The target is leucyl/phenylalanyl-tRNA--protein transferase from Gloeothece citriformis.

Target sequence: MIWDTDSIIQAYAQGYFLMSDEEGTLGWYTSSQRTLIPLDDRFRYPKSLQRVLNQERFTVAINRDFPAVCWGCANRETTWISHELIEIYLQLNQAGWAFSFETWQGNQLAGGILGIAIRGAFIGESMFYNIPDGSKVAMVKLVEHLRARGFVLFDAQLQNPHLARFGSYGISDREYKLLLRKALSSKCHLI

Starting minibinder: MTHMEQAQRLRRLMDAARTQLEWSAIYEQAMALFHAVTDPDVKEELRQILRRLRPLMGLGNHGSR

The predicted pose of the binder on its target:
Amino acid sequence: MIWDTDSIIQAYAQGYFLMSDEEGTLGWYTSSQRTLIPLDDRFRYPKSLQRVLNQERFTVAINRDFPAVCWGCANRETTWISHELIEIYLQLNQAGWAFSFETWQGNQLAGGILGIAIRGAFIGESMFYNIPDGSKVAMVKLVEHLRARGFVLFDAQLQNPHLARFGSYGISDREYKLLLRKALSSKCHLI
Amino acid sequence: MTHMEQAQRLRRLMDAARTQLEWSAIYEQAMALFHAVTDPDVKEELRQILRRLRPLMGLGNHGSR
């Protein structure tokens, strides 16, 4: 079955998301409790990460190497990204819907966050790092970027113990769809 | 610990867990082990664990759209 870009974005706009199961079978999912990263004053991070940020060891880029971020996310042993899903992300990136928010140390990719941006919503799909703190710095810088661009929703989809340090919280599917509708009325651009 | 013992430990953790966060953590470990092993009996044990975890995590599978 061909997965066309517009149909995928329409499904995401209705609160669905793609996942691969353990066999690599791609499916549409919802969650009864959606995990958000706060974009307001509830966003937080440990003091130890502030020290890392002050060292300025990484530079930030968007879409500098989107395929490398996709493969980095898929090669993590805890990921559920199939090769078919990577091809979809590449198509969404070419169409202007998917983005990688990256940290670099010169020419070395330190970490990245893969997501889909629709109006005022950023839907985080996955993240990975090659260098310690690469993805954590990427997260803080991404939130700063989203706030500066007027985004209102940072959806992390599923609960993750690593997201709690940033003040992640759950909301019902009903509450999520209300926030999503508001986000989709916003005129935001990630770039 | 053998791969089957690791899988059976994950099943016990799943049965004892009470929060979405706990189930999500077990899901990640089960996915990682599934991709690391080749033994079909271990894969089947993990498959059963993963199928039980998805609804506990609140995931609803809607198939192809």

Every structure and every shift in binding here comes from computation, not measurement.

## Design 1: Leu21 and Phe34

We begin with p.Leu21Phe and p.Phe34Met, both in the binder's second helix. Leu21 rests against the target's Gln159, Asn160 and Pro161, and Phe34 against its Glu22.

Basically, the pair pushes predicted binding sharply downward, so the starting binder remains our template. No reliable bound structure emerges. A ring may be too bulky at 21, or methionine too flexible at 34.

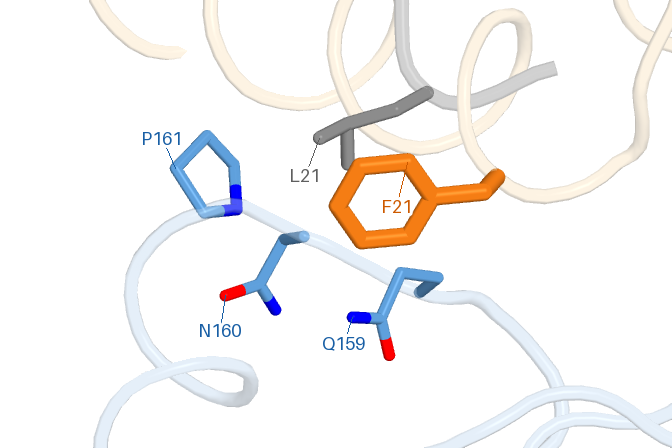
Binder p.Leu21Phe beside target Gln159, Asn160 and Pro161, with the old side chain gray, the new one orange and the target blue. In every panel, a dashed line is a polar contact in that particular model; the text follows the consensus of the predictions, so the two can differ.

## Design 2: Met31 and Arg54

Next come p.Met31Val and p.Arg54Glu. Met31 touches the target's Glu22 and Trp80, while Arg54, in the binder's third helix, forms a salt bridge with that same glutamate.

The predicted effect is strongly unfavorable for binding, and the template stands. The model cannot place this binder with confidence. Plausibly, valine is too short, and the charge reversal turns attraction into repulsion.

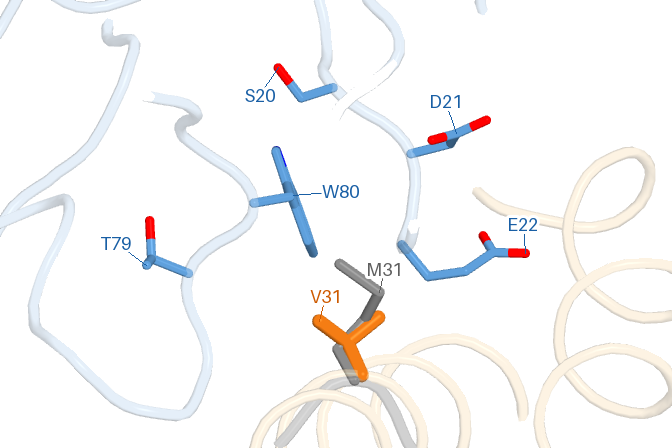
Binder p.Met31Val with target Glu22, Thr79 and Trp80.

## Design 3: Gln20 and Arg65

Now consider p.Gln20Asn and p.Arg65Leu. Gln20 only grazes the target's Ser31, Gln33 and Gln159. Arg65, at the binder's tip, has no stable partner.

Relative to the template, these make the predicted interaction much stronger, and this becomes our new template. Asn20 settles against target Gln33 and Gln159. Leu65 nestles among target Trp3, Leu18, Leu26 and Trp28, adding a backbone hydrogen bond to Leu26. That greasy patch probably suits leucine better than a charge, though Asn20 may share the credit.

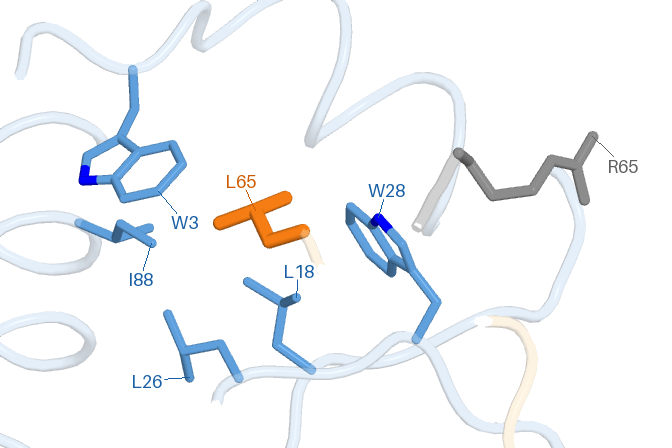
Binder p.Arg65Leu with target Trp3, Leu18, Leu26 and Trp28.

## Design 4: Ala32 and Asn61

Here we have p.Ala32Lys and p.Asn61Trp. Ala32 brushes the target's Glu77 and Thr78, and Asn61, on the binder's strand, lies against target Tyr29.

The substitutions boost predicted affinity, and both go forward. Trp61 keeps the Tyr29 contact, while Lys32 only skims target Glu77 and Thr79. Binder contacts from Asn20 to target Gln159 and Phe34 to target Glu23 disappear. A broader ring or a positive charge near Glu77 might help, but the contacts offer no clear explanation.

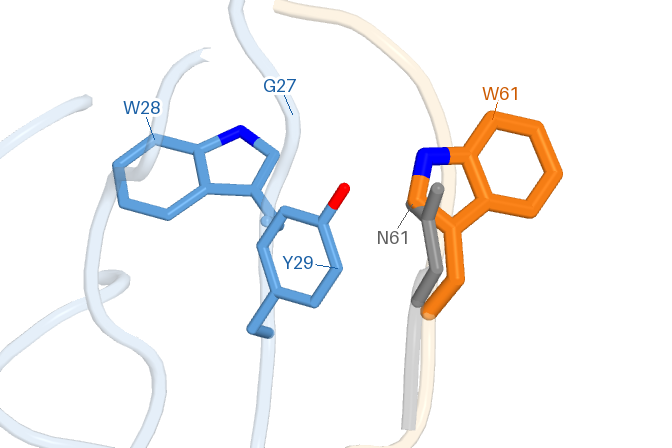
Binder p.Asn61Trp with target Gly27, Trp28 and Tyr29.

## Design 5: Glu28 and Arg54

This design combines p.Glu28Asp with p.Arg54Glu. Glu28 hardly reaches the target's Thr79, and Arg54 pairs with its Glu22.

What these do, basically, is greatly reduce predicted binding, so we keep the template. No dependable complex appears. Both designs with Glu54 behave this way, pointing to repulsion from target Glu22, although neither tests it alone.

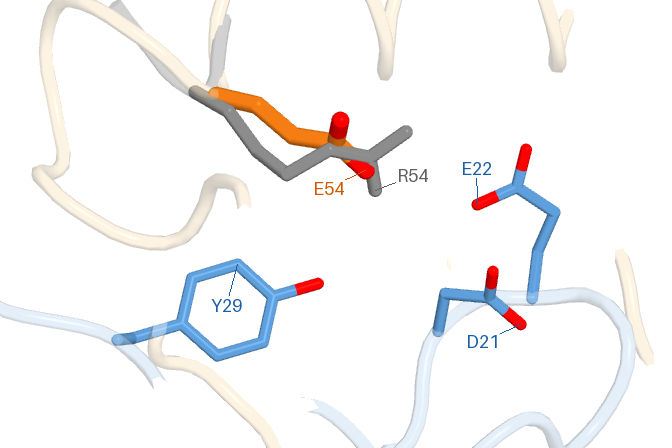
Binder p.Arg54Glu with target Asp21, Glu22 and Tyr29.

## Design 6: Lys32 and Leu65

Take p.Lys32Leu and p.Leu65Phe. Lys32 sits loosely by the target's Glu77 and Thr79, and Leu65 occupies the patch around its Trp28.

Basically, predicted binding goes almost nowhere, and the template stays. Leu32 leans on target Glu77. Phe65 retains leucine's contacts and also reaches target Ile8 and Ile88. Perhaps leucine already buries enough surface, or the substitutions offset each other.

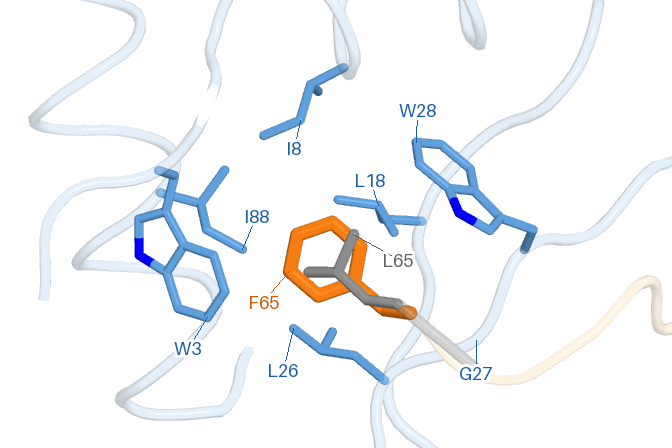
Binder p.Leu65Phe with target Trp3, Ile8, Leu18, Leu26, Trp28 and Ile88.

## Design 7: Leu50 and Leu59

We turn to p.Leu50Lys and p.Leu59Met. Leu50, in the third helix, contacts target Glu22. Leu59, on the strand, sits among the target's Phe17, Met19, Tyr29 and Leu158.

The computed effect on binding is highly unfavorable, and neither is kept. The binder's placement becomes uncertain. The pocket may need leucine's branched shape, or lysine may disturb the packing at 50.

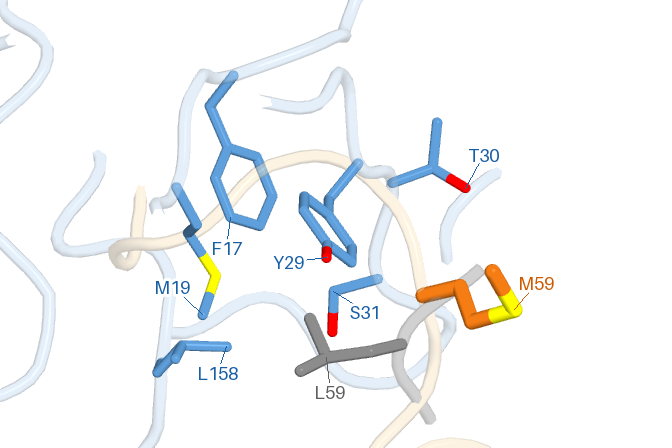
Binder p.Leu59Met with target Phe17, Met19, Tyr29 and Leu158.

## Design 8: Leu59 and Gly63

Next are p.Leu59Phe and p.Gly63His. Leu59 fills that same pocket, and Gly63 hydrogen-bonds, backbone to backbone, with target Trp28.

Against the template, the modelled interaction is much weaker, so both are dropped. Phe59 touches target Phe17, Met19 and Ser31 but misses Tyr29 and Leu158. His63 loses the backbone bond, and the binder's Leu21 slips off target Gln159 and Asn160. Added bulk at either site probably unseats the strand.

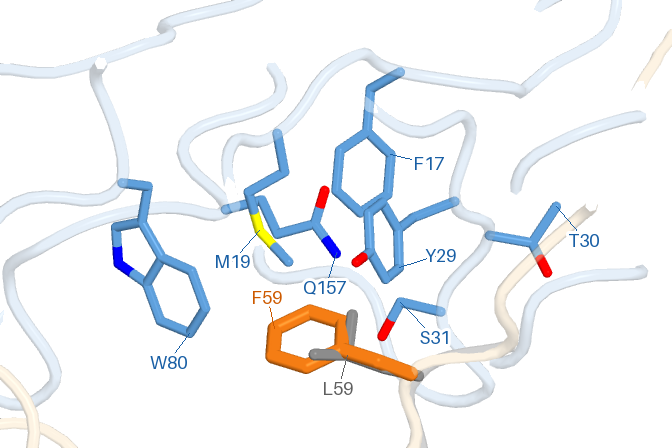
Binder p.Leu59Phe with target Phe17, Met19, Tyr29 and Ser31.

## Design 9: Gly60 and Trp61

Now come p.Gly60Glu and p.Trp61Asn, the latter restoring the original residue. Gly60 makes a backbone hydrogen bond with target Thr30, and Trp61 rests on target Tyr29.

These raise predicted affinity, giving us a new template. Glu60 keeps the backbone bond, and Asn61 both touches and hydrogen-bonds to Tyr29. The binder's Leu56 gains a backbone bond to target Gln33, while Leu65 trades target Leu18 and Leu26 for Tyr16. Replacing glycine may steady the strand, though asparagine's hydrogen bond could matter too.

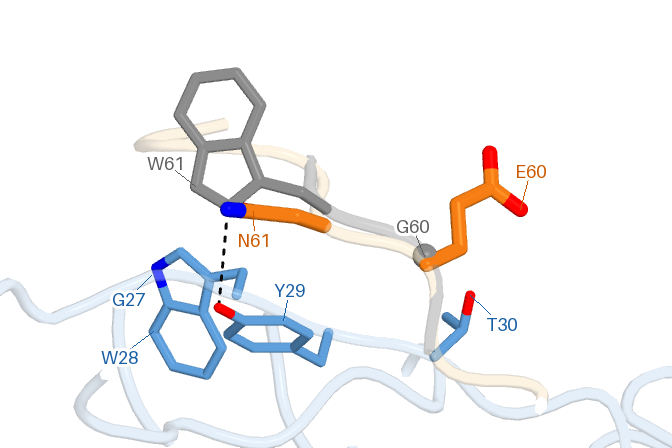
Binder p.Trp61Asn and p.Gly60Glu with target Trp28, Tyr29 and Thr30.

## Design 10: Tyr27 and Gly58

Consider p.Tyr27Arg and p.Gly58Pro. Tyr27 just brushes target Met19. Gly58, in the loop before the strand, shares a backbone hydrogen bond with target Ser32.

What the pair does is cut predicted binding steeply, and the template holds. There is no trustworthy structure to inspect. Proline lacks an amide hydrogen and restricts the backbone, which could disrupt this turn, but Arg27 may also contribute.

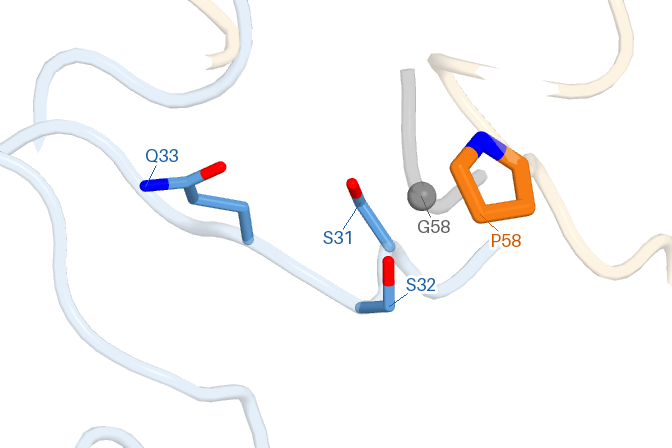
Binder p.Gly58Pro with target Ser31, Ser32 and Gln33.

## Design 11: Phe34 and Glu60

Here the substitutions are p.Phe34Leu and p.Glu60Asp. Phe34 lies against target Glu22, and Glu60's backbone bonds to target Thr30.

Basically, they move predicted binding downward, and neither is retained. Asp60 preserves the bond, but Leu34 scarcely reaches Glu22, and the binder's Met31 loses it. Leucine may cover this spot less well, and aspartate generally suits strands poorly.

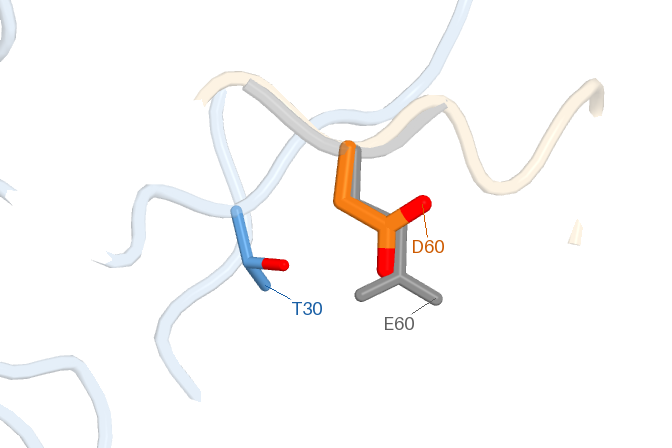
Binder p.Glu60Asp with target Thr30.

## Design 12: Leu50 and Glu60

We move to p.Leu50Arg and p.Glu60Ile. Leu50 touches target Glu22, and Glu60 pairs with the backbone of target Thr30.

The expected effect is unfavorable for binding, leaving the template unchanged. Both contacts survive, but Arg50 forms no salt bridge. The binder's Ser24 loses its hydrogen bond to target Gln159, Leu21 leaves target Asn160, and Met31 leaves Glu22. The second helix may shift, despite new contacts from its Tyr27 and Glu28. Isoleucine suits strands, so strand preference alone cannot explain this.

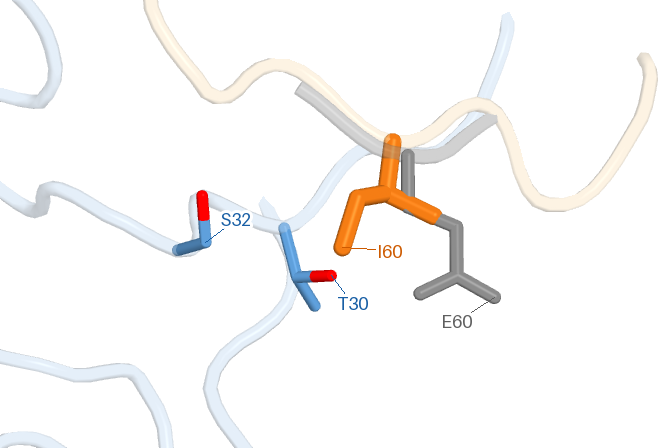
Binder p.Glu60Ile with target Thr30 and Ser32.

## Design 13: Glu28 and Leu65

Take p.Glu28Leu and p.Leu65Met. Glu28 grazes the target's Thr78 and Asn160, while Leu65 lies on its Tyr16 and Trp28.

The predicted interaction is neither clearly stronger nor weaker, so the template stays. Leu28 meets target Asn160, and Met65 keeps leucine's partners. Position 65 seems to accept various hydrophobic shapes.

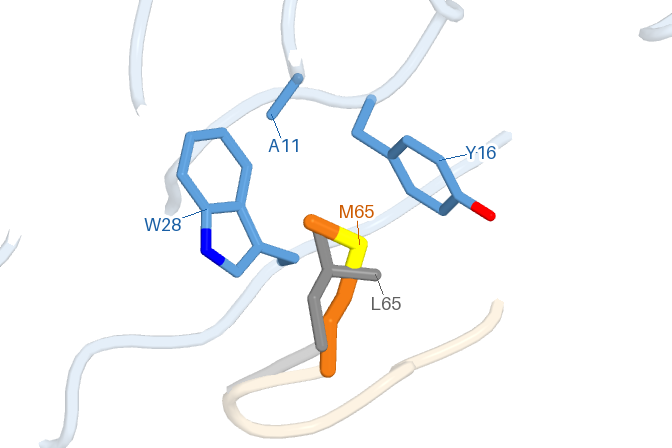
Binder p.Leu65Met with target Ala11, Tyr16 and Trp28.

## Design 14: Phe34 and Met57

Next come p.Phe34Leu and p.Met57Leu. Phe34 contacts target Glu22, and Met57, ending the third helix, contacts target Leu158.

The substitutions compromise predicted affinity and are set aside. Leu57 loses Leu158, perhaps for lack of reach. Leu34 still touches Glu22, but the binder's Met31 again lets go of it. That recurrence suggests a ring at 34 supports the neighboring packing, though it is never tested alone.

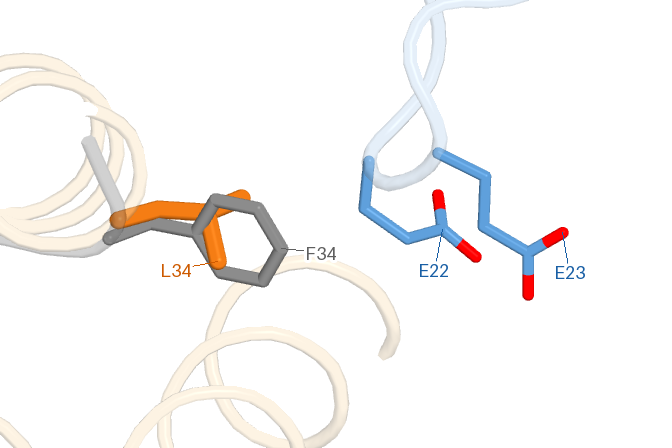
Binder p.Phe34Leu with target Glu22 and Glu23.

## Design 15: Glu28 and Phe34

Now we have p.Glu28Lys and p.Phe34Trp. Glu28 is barely in touch with target Thr78 and Asn160, and Phe34 rests on target Glu22.

What these do, basically, is leave predicted binding about as it was, and we keep the template. Lys28 skims target Glu77. Trp34 contacts target Glu22 and Glu23 and hydrogen-bonds to Glu22's backbone. A larger ring apparently fits, with no evident net gain.

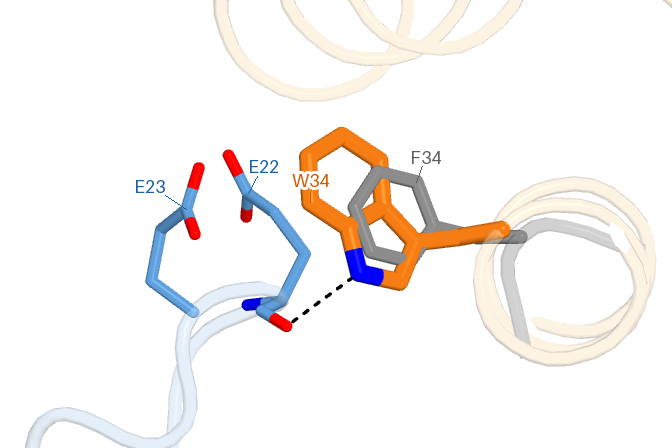
Binder p.Phe34Trp with target Glu22 and Glu23.

The best overall is design 9, carrying p.Gln20Asn, p.Ala32Lys, p.Gly60Glu and p.Arg65Leu. It is predicted to bind far better than the starting binder, with a confidently modelled interface.

Final sequence: MTHMEQAQRLRRLMDAARTNLEWSAIYEQAMKLFHAVTDPDVKEELRQILRRLRPLMGLENHGSL

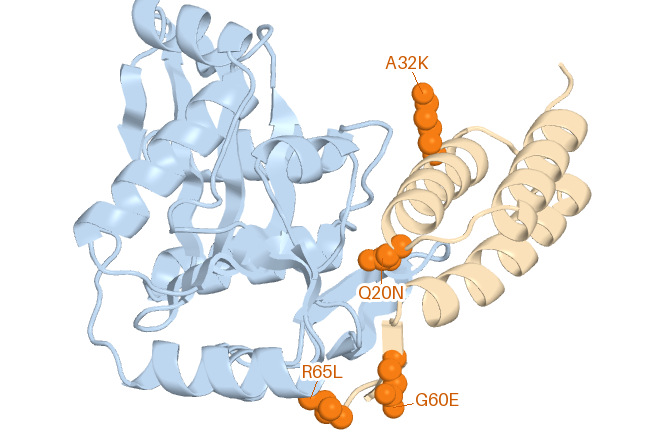
The final complex, with the target pale blue, the binder pale orange and side chains that differ from the start as orange spheres.

So what does this target want? With the caution that substitutions always come in pairs, the predictions favor a binder strand bonded to the backbone of target Trp28, Thr30 and Ser32. Along that stretch they favor glycine at 58 and 63, leucine in the hydrophobic pocket at 59, and glutamate with asparagine at 60 and 61. His62 adds contacts with target Tyr16 and Trp28 through Thr30, and position 65 suits leucine, methionine or phenylalanine.

On the binder's helices, they favor Arg47 and Arg54 opposite target Glu23 and Glu22, with Met31, Leu50 and an aromatic residue at 34 packed around Glu22. Leu21 and Ser24 hold the target's loop around Gln159, and Met57 reaches its Leu158. In the final model, binder Lys32 forms a salt bridge with target Glu77, though leucine seems tolerated there. Position 28 accepts leucine or lysine.

The predictions argue against a negative charge at 54, a positive one at 50, proline at 58, bulk at 63, and replacing Leu59 or the ring at 34 with the alternatives tried, apart from tryptophan at 34.